Substitutions in an antibody Fv directed at a carrier domain-containing protein

The site on this carrier domain-containing protein poses a mixed chemical problem. Its helices and loops are rich in acidic side chains, which are costly to take out of water, yet these lie among leucines, valines and aromatic rings. A binder has to accommodate both kinds of surface at once. The structures and binding outcomes described here are all predictions, with no experimental measurements behind them.

Target sequence: MTTALAGTAEFRTLLEEELGLYLEEEDLDRPLDDFPDWDSVLLLRLVTVVERVVGRRIPVADLLEVRTFRQMHQVVTEP

Starting Fv sequence: VH: QVQLVQSGAEVKKPGSSVKVSCKASGGTLDIHVDSWVRQAPGQGLEYLGYIFSSVDFTNYNEKFKGRVTITADKSTSTAYMELSSLRSEDTAVYYCARLIVSRDKDIPLKEVWGQGTMVTVSS VL: DVVMTQSPLSLPVTLGQPASISCRSSQSRLRSNASKGLNWFQQRPGQSPRRLIYKVSNRASGVPDRFSGSGSGTDFTLKISRVEAEDVGVYYCMQLVQGQRTFGQGTKLEIK

Predicted starting complex, target first:
């Protein structure tokens, strides 16, 4: 039940296919401020897509506190 | 070598449905995205949708107004595309394509295509 | 609605000479990273399509280095540095925009 998006390759693929956000694996550890395309519109879209994928509500407040996409991945994969 | 083998040609009447299968031969359990594309005779390519196998997540071209359903059976390594309420305009070759999701950043994109399935819709 | 416009639609080329195909997106307000969602496909006569280029300029596995892609914003180009007989076919661009995928109308490449 918690295997959805378990890997970063799956997460990056979903971001590309659904959000049009193209990140390399190395980009996952960079500060979010390095990505000017990342904004509240993409955050809302990400929440919508991930909730469909994992079948539960995602804590948006926790997503607002992350500093990297890797941390974001950890928040969306938490049980 | 991995190949995608699609089900055979079909002749259908308007208003019916068709379900095309796409089986991976020489099988892998890699994470993959299976896409469906069609091509009407003498025309270009048109995207239908995809399924992301590891998460059972689908996305569809809105043009089809809920007429398309894409599924996968992981136990048989087979994806399916079903198109309902068929019209003569749906006469086309239907292709499946598999994008293999690499965990290794140094491997270029790998994508395999099925041979195509002709679907003819006529009264 | 996004429209991908290719030019030329028919491209006769002498064997061994370069070829260039243009693709223009009607979508003018893409995020800069999202413009990376541009792909090129090849369909040889009687065959299934195959992806040649992804993310504007990256060659897919097994694609010869005589194929190259470039561009940004709304304007993209596929180049073949030296056309070979096996390059005959139809070439399509495709842009991924907000989960939707739109193909261009195709460019038919022929050897003179």
């Amino acid at each position: 039940m918690t295997t959805a998006l378990a890997g970063t390759a799956e997460f990056r693929t979903l971001l590309e296919e659904e959000l049009g956000l193209y990140l390399e694996e190395e980009d996952l550890d960079r500060p979010l401020d390095d990505f000017p395309d990342w904004d509240s519109v993409l955050l809302l879209r990400l929440v919508t897509v991930v909730e469909r994928v994992v079948g539960r509500r995602i804590p948006v407040a926790d997503l607002l506190e992350v500093r990297t996409f890797r941390q974001m991945h950890q928040v969306v994969t938490e049980p | 070598q991995v190949q995608l083998v699609q089900s055979g040609a079909e002749v259908k009447k308007p208003g019916s449905s068709v379900k095309v299968s796409c089986k991976a031969s020489g099988g892998t359990l890699d994470i993959h995205v299976d896409s469906w594309v069609r091509q009407a005779p003498g025309q270009g390519l048109e995207y239908l949708g995809y399924i992301f196998s590891s998460v059972d997540f689908t996305n569809y071209n809105e043009k089809f107004k809920g007429r398309v359903t894409i599924t996968a059976d992981k136990s048989t390594s087979t994806a399916y595309m079903e198109l309902s309420s068929l019209r003569s305009e749906d006469t086309a070759v239907y292709y499946c394509a598999r994008l293999i999701v690499s965990r290794d950043k140094d491997i270029p994109l790998k994508e395999v295509w099925g041979q195509g399935t002709m679907v003819t819709v006529s009264s | 609605d996004v429209v991908m416009t290719q030019s030329p639609l028919s491209l006769p080329v002498t064997l061994g000479q370069p070829a260039s195909i243009s693709c223009r997106s009607s979508q003018s307000r893409l995020r800069s990273n999202a413009s990376k969602g541009l792909n090129w496909f090849q369909q040889r006569p009687g065959q299934s399509p195959r992806r040649l280029i992804y993310k504007v300029s990256n060659r897919a596995s097994g694609v010869p280095d005589r194929f190259s892609g470039s561009g940004s914003g709304t304007d993209f180009t596929l180049k073949i540095s030296r056309v070979e007989a096996e390059d005959v076919g139809v070439y399509y661009c495709m842009q991924l925009v907000q989960g939707q995928r739109t193909f261009g109308q195709g460019t038919k490449l022929e050897i003179k």

HC and LC mark residues of the antibody's heavy and light chains, numbered sequentially along each chain. In the starting design, HC CDR-H2 lies against the target's helices, while LC CDR-L1 meets the loops around target Tyr22 and Asp37. Each round is compared with the current lead, which is initially this design.

Round 1 tests LC G37E in CDR-L1, and computed binding is essentially unchanged. The glycine only grazes target Tyr22, whereas the glutamate hydrogen-bonds to it and rests against both it and target Gly20. Elsewhere, some contacts form and others lapse, including the hydrogen bond from HC Ser54 to target Glu10. The gains and losses may cancel, and the substitution is not kept.

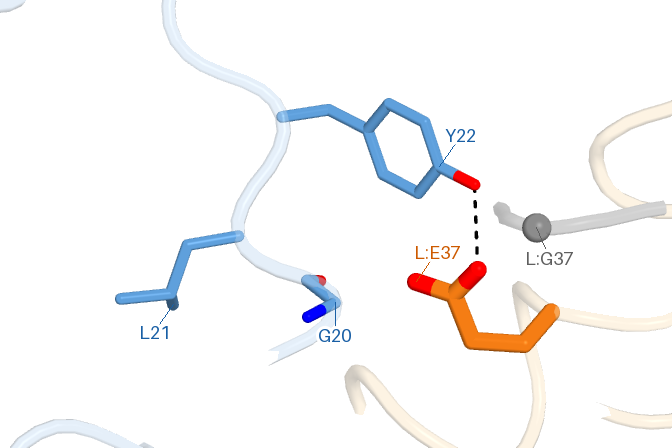
LC G37E beside target Gly20, Leu21 and Tyr22, with the old side chain in gray, the new one in orange and target residues in blue. The close-ups each come from a single predicted structure, whose polar contacts are dashed; the text counts only contacts that most of the models share.

In round 2, HC N59V in CDR-H2 is predicted to weaken binding severely. The asparagine lies against the helical target residue Glu18 and hydrogen-bonds to it. The valine variant cannot be placed reliably on the target, so its contacts are unknown. Valine has no side-chain donor, and leaving the carboxylate without that partner is a plausible cause.

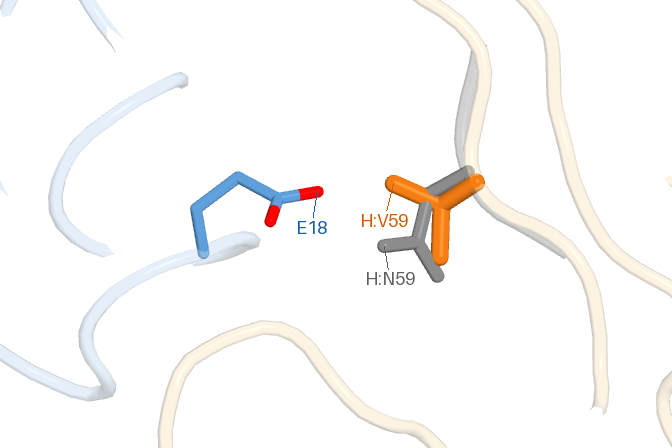
HC N59V near target Glu18, with the variant superimposed on the earlier design's pose.

Round 3 tries HC N59Y at the same position, and computed binding goes down. The tyrosine makes only marginal contact with target Glu18, the hydrogen bond is gone, and the antibody shifts, also losing contacts with target Ala9, Glu10 and Tyr22. Taken together, the valine and tyrosine results suggest that this position needs a compact polar side chain. HC Asn59 stays.

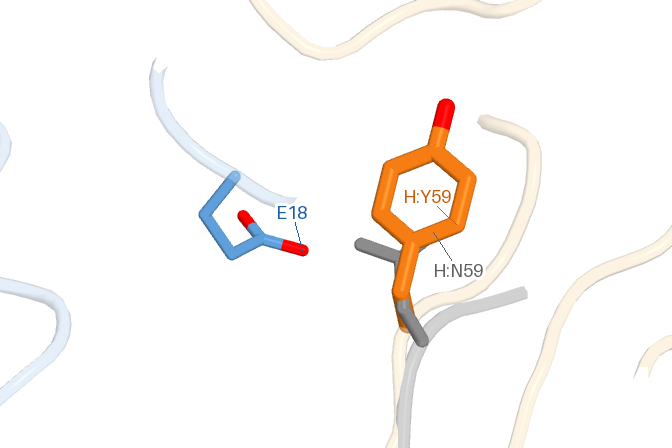
HC N59Y with target Glu18.

LC Q98P, in CDR-L3, leaves predicted binding about level in round 4. The glutamine brushes target Glu18 and Arg45, while the proline sits against target Leu19. LC Asn33 gains contact with target Leu21, and HC Ser54 loses its hydrogen bond to target Glu10. This looks like an even exchange, and the current lead keeps its glutamine.

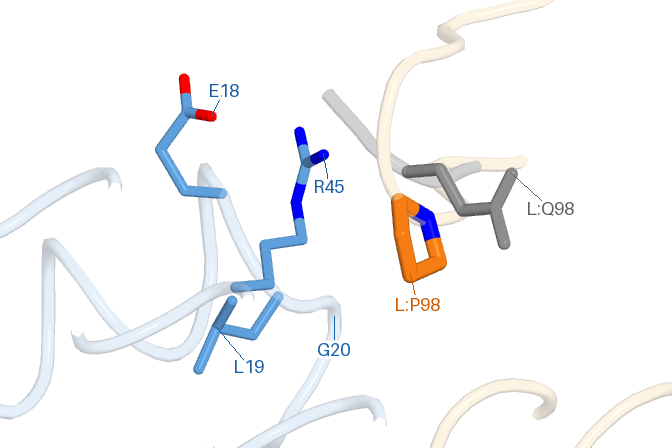
LC Q98P with target Glu18, Leu19, Gly20 and Arg45.

Round 5 introduces LC N33W in CDR-L1, which is predicted to boost binding. The asparagine contacts target Tyr22 and Asp37, with hydrogen bonds to the backbone of the former and from its own backbone to the latter. Tryptophan gives up those bonds and spreads across target Gly20, Leu21, Asp37 and Leu42. Its broad ring probably buries enough nonpolar surface, particularly on the leucines, to repay the lost polar contacts. This variant becomes the current lead.

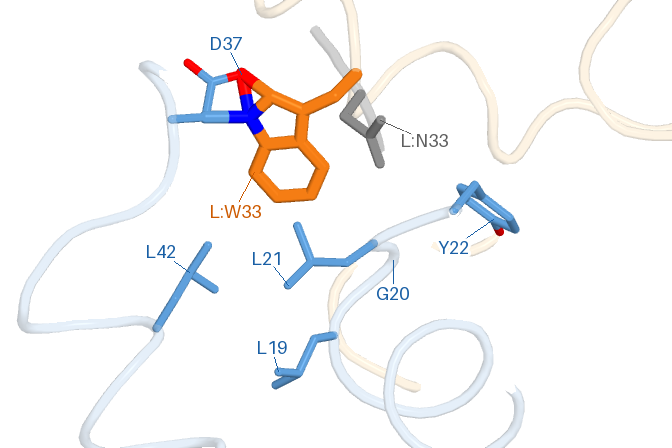
LC N33W among target Leu19, Gly20, Leu21, Tyr22, Asp37 and Leu42.

With HC Y50H in round 6, the modelled interface deteriorates. Both side chains hydrogen-bond to target Glu18 from this CDR-H2 position, but only tyrosine also lies against target Glu17. Nearby HC Phe52 and Val55 lose contact with target Glu10, as does HC Phe57 with target Leu14. Despite some gains elsewhere, the smaller ring seems to seat CDR-H2 less well along the helix, and the tyrosine is retained.

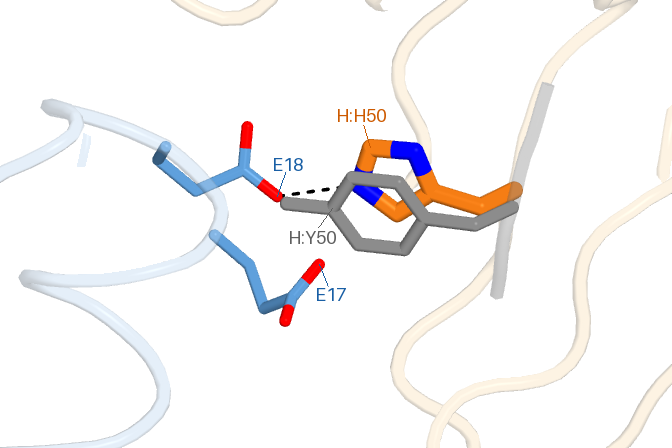
HC Y50H with target Glu17 and Glu18.

In round 7, LC L96F in CDR-L3 is computed to be unfavorable. Leucine touches target Glu17, and phenylalanine keeps that contact while extending to target Glu18 and Gly20. The added contacts do not explain the decline, although the rigid ring may crowd the acidic end of the helix. The substitution is dropped.

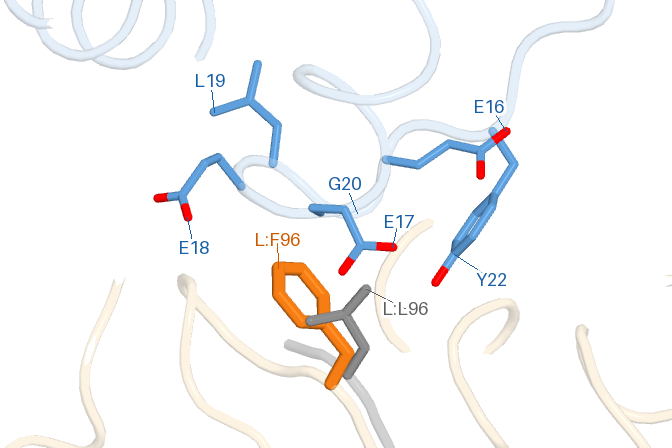
LC L96F beside target residues Glu16 through Gly20 and Tyr22.

Round 8 places G99R in LC CDR-L3 and is predicted to diminish binding. The glycine forms a main-chain hydrogen bond with the backbone of target Glu18, a residue that the arginine scarcely reaches. The backbone of LC Gln98 also loses its bond to target Arg45. Glycine probably allows a close approach of this loop that an added positive charge cannot replace, even on an acidic target, and it remains in place.

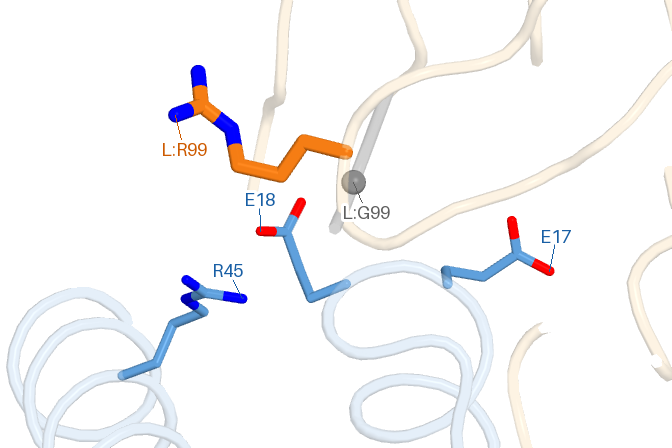
LC G99R with target Glu17, Glu18 and Arg45.

For HC F52Y in round 9, computed binding goes down sharply. The CDR-H2 phenylalanine rests on target Glu10 and Thr13, whereas the tyrosine variant yields no trustworthy bound arrangement. Since the side chains differ only by a hydroxyl, one possibility is that the ring's tip has no room or partner for a polar group. The current lead is unchanged.

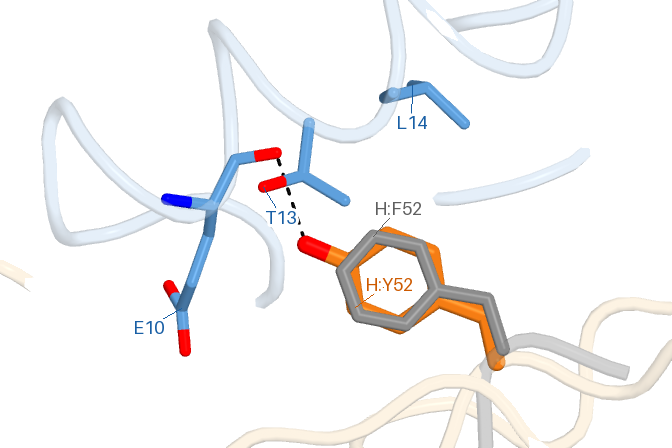
HC F52Y with target Glu10, Thr13 and Leu14.

Round 10 examines LC W33K, which is predicted to weaken binding. Where tryptophan covers target Gly20, Leu21, Asp37 and Leu42, lysine makes only glancing contact with Asp37. Neighboring LC Arg31 also loses its hold on that aspartate. Both asparagine and lysine thus rank below tryptophan, which suggests that broad nonpolar coverage matters more here than polarity or complementary charge. LC Trp33 is carried forward.

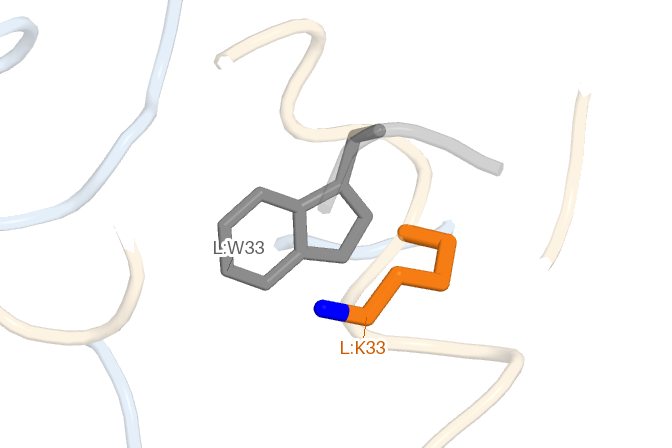
LC W33K, with the old binder superimposed on the new pose and no target residue near enough to be drawn.

LC R101F, tested in round 11, is computed to be strongly unfavorable. This CDR-L3 arginine forms a salt bridge with target Glu17 and hydrogen-bonds to its backbone. Phenylalanine can do neither and hardly meets the glutamate. The loss of a charged partner for this carboxylate is the likely cause, and the arginine stays.

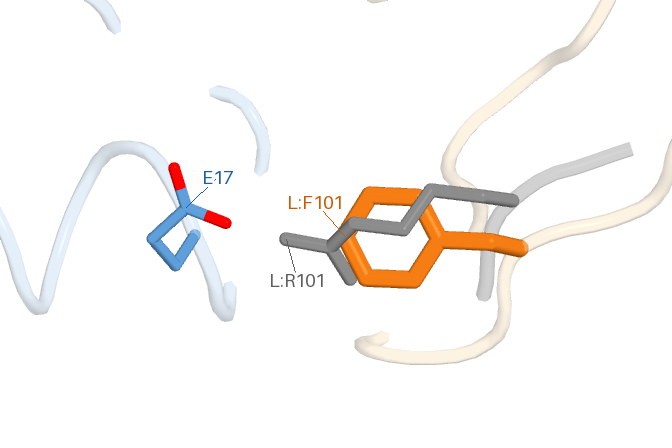
LC R101F with target Glu17.

Round 12 brings HC R103N into CDR-H3, and the modelled interface deteriorates markedly. The arginine only skims target Ala9, while the asparagine settles against it. Elsewhere, LC Lys55 gains a salt bridge to target Glu16, and LC Gln98 loses its backbone hydrogen bond to target Arg45. These changes do not account for so large a decline, though removing a positive charge near an acidic surface may contribute. The substitution is not retained.

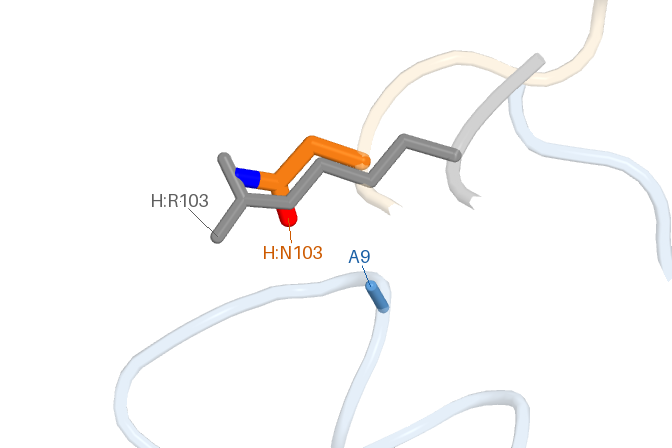
HC R103N with target Ala9.

In round 13, HC L109E in CDR-H3 is predicted to strengthen binding. The leucine has no persistent target contact, and the glutamate lies near target Glu16, a like-charge pairing that would ordinarily repel. The benefit may be indirect: HC Arg103 gains a salt bridge to target Glu10, and HC Ile31 gains contact with target Ala9 and Thr13. However, LC Trp33 loses contact with target Gly20 and Leu42, and LC Arg101 loses its bond to the backbone of target Glu17, so the explanation is uncertain. The variant becomes the current lead, with LC Trp33 retained.

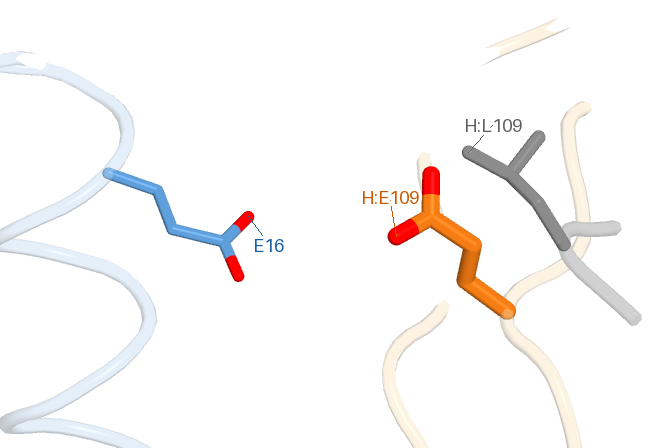
HC L109E with target Glu16.

Round 14 applies LC G37W, which is predicted to diminish binding greatly. In place of glycine's faint contact with target Tyr22, the tryptophan lies against target Gly20 and Tyr22 and hydrogen-bonds to Tyr22 and the backbone of target Glu16. Meanwhile, LC Lys55 loses its salt bridge to that glutamate, and LC Leu96 loses contact with target Glu17. Because glutamate at LC position 37 is tolerated in the starting design, the bulk of the indole may be what disturbs these neighbors. The glycine is kept.

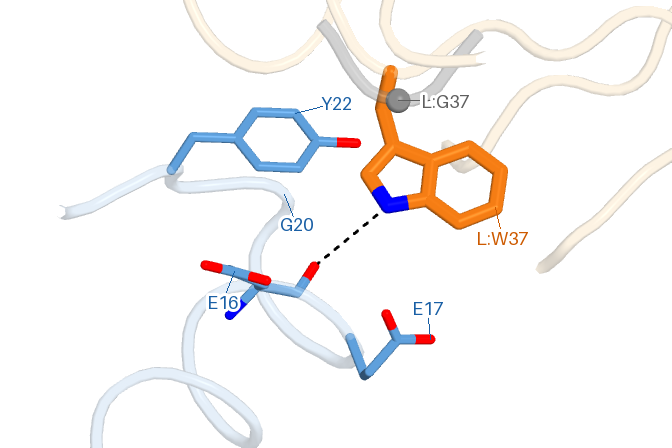
LC G37W with target Glu16, Glu17, Gly20 and Tyr22.

With LC L96D in round 15, computed binding goes down steeply. The leucine lies against target Glu17, and no dependable placement emerges for the aspartate variant. A carboxylate here would probably be repelled by that glutamate. Alongside the phenylalanine result, this points to a preference for a medium-sized nonpolar side chain, and the leucine remains.

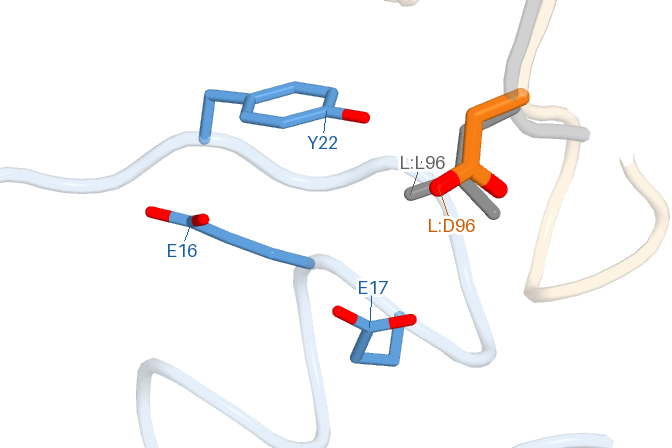
LC L96D near target Glu16, Glu17 and Tyr22, with the variant superimposed on the earlier design's pose.

The best design of the series is the round 13 variant, LC N33W/HC L109E. It is predicted to bind far better than the starting design, and its interface is modelled with moderate confidence.

Its sequence is: VH: QVQLVQSGAEVKKPGSSVKVSCKASGGTLDIHVDSWVRQAPGQGLEYLGYIFSSVDFTNYNEKFKGRVTITADKSTSTAYMELSSLRSEDTAVYYCARLIVSRDKDIPEKEVWGQGTMVTVSS VL: DVVMTQSPLSLPVTLGQPASISCRSSQSRLRSWASKGLNWFQQRPGQSPRRLIYKVSNRASGVPDRFSGSGSGTDFTLKISRVEAEDVGVYYCMQLVQGQRTFGQGTKLEIK

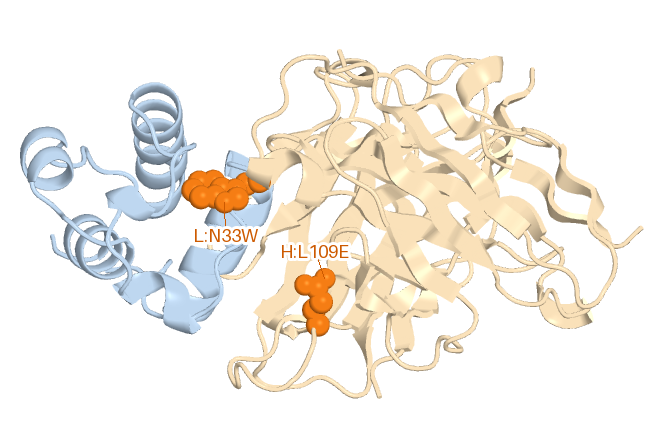
The whole final complex, with the target in pale blue, the binder in pale orange, and the LC Trp33 and HC Glu109 side chains as orange spheres.

Overall, the predictions favor well-placed partners for the target's acidic helix: a cation at HC 103 near target Glu10, another at LC 101 for target Glu17, and hydrogen bonds from HC Tyr50 and Asn59 to target Glu18. They also favor phenylalanine at HC 52 against that helix, leucine at LC 96, glycine at LC 99, and a broad aromatic ring at LC 33, where tryptophan in the best design meets target Leu21, Phe35, Asp37 and Trp38. Glutamate is preferred to leucine at HC 109, possibly for indirect reasons. The modelled interface further rests on positions not varied here, including HC Phe57 against target Val49 and Val53, and salt bridges from LC Arg31, LC Lys55 and HC Lys105 to target Asp39, Glu16 and Glu26, respectively.

The predictions disfavor removing the polar partners of target Glu17 and Glu18, adding a hydroxyl at HC 52, placing tryptophan at LC 37, and putting either an aromatic ring or an acid at LC 96. New positive charge at LC 33 or LC 99 is also disfavored, so even on this acidic target, charge appears to help only where the side chain fits.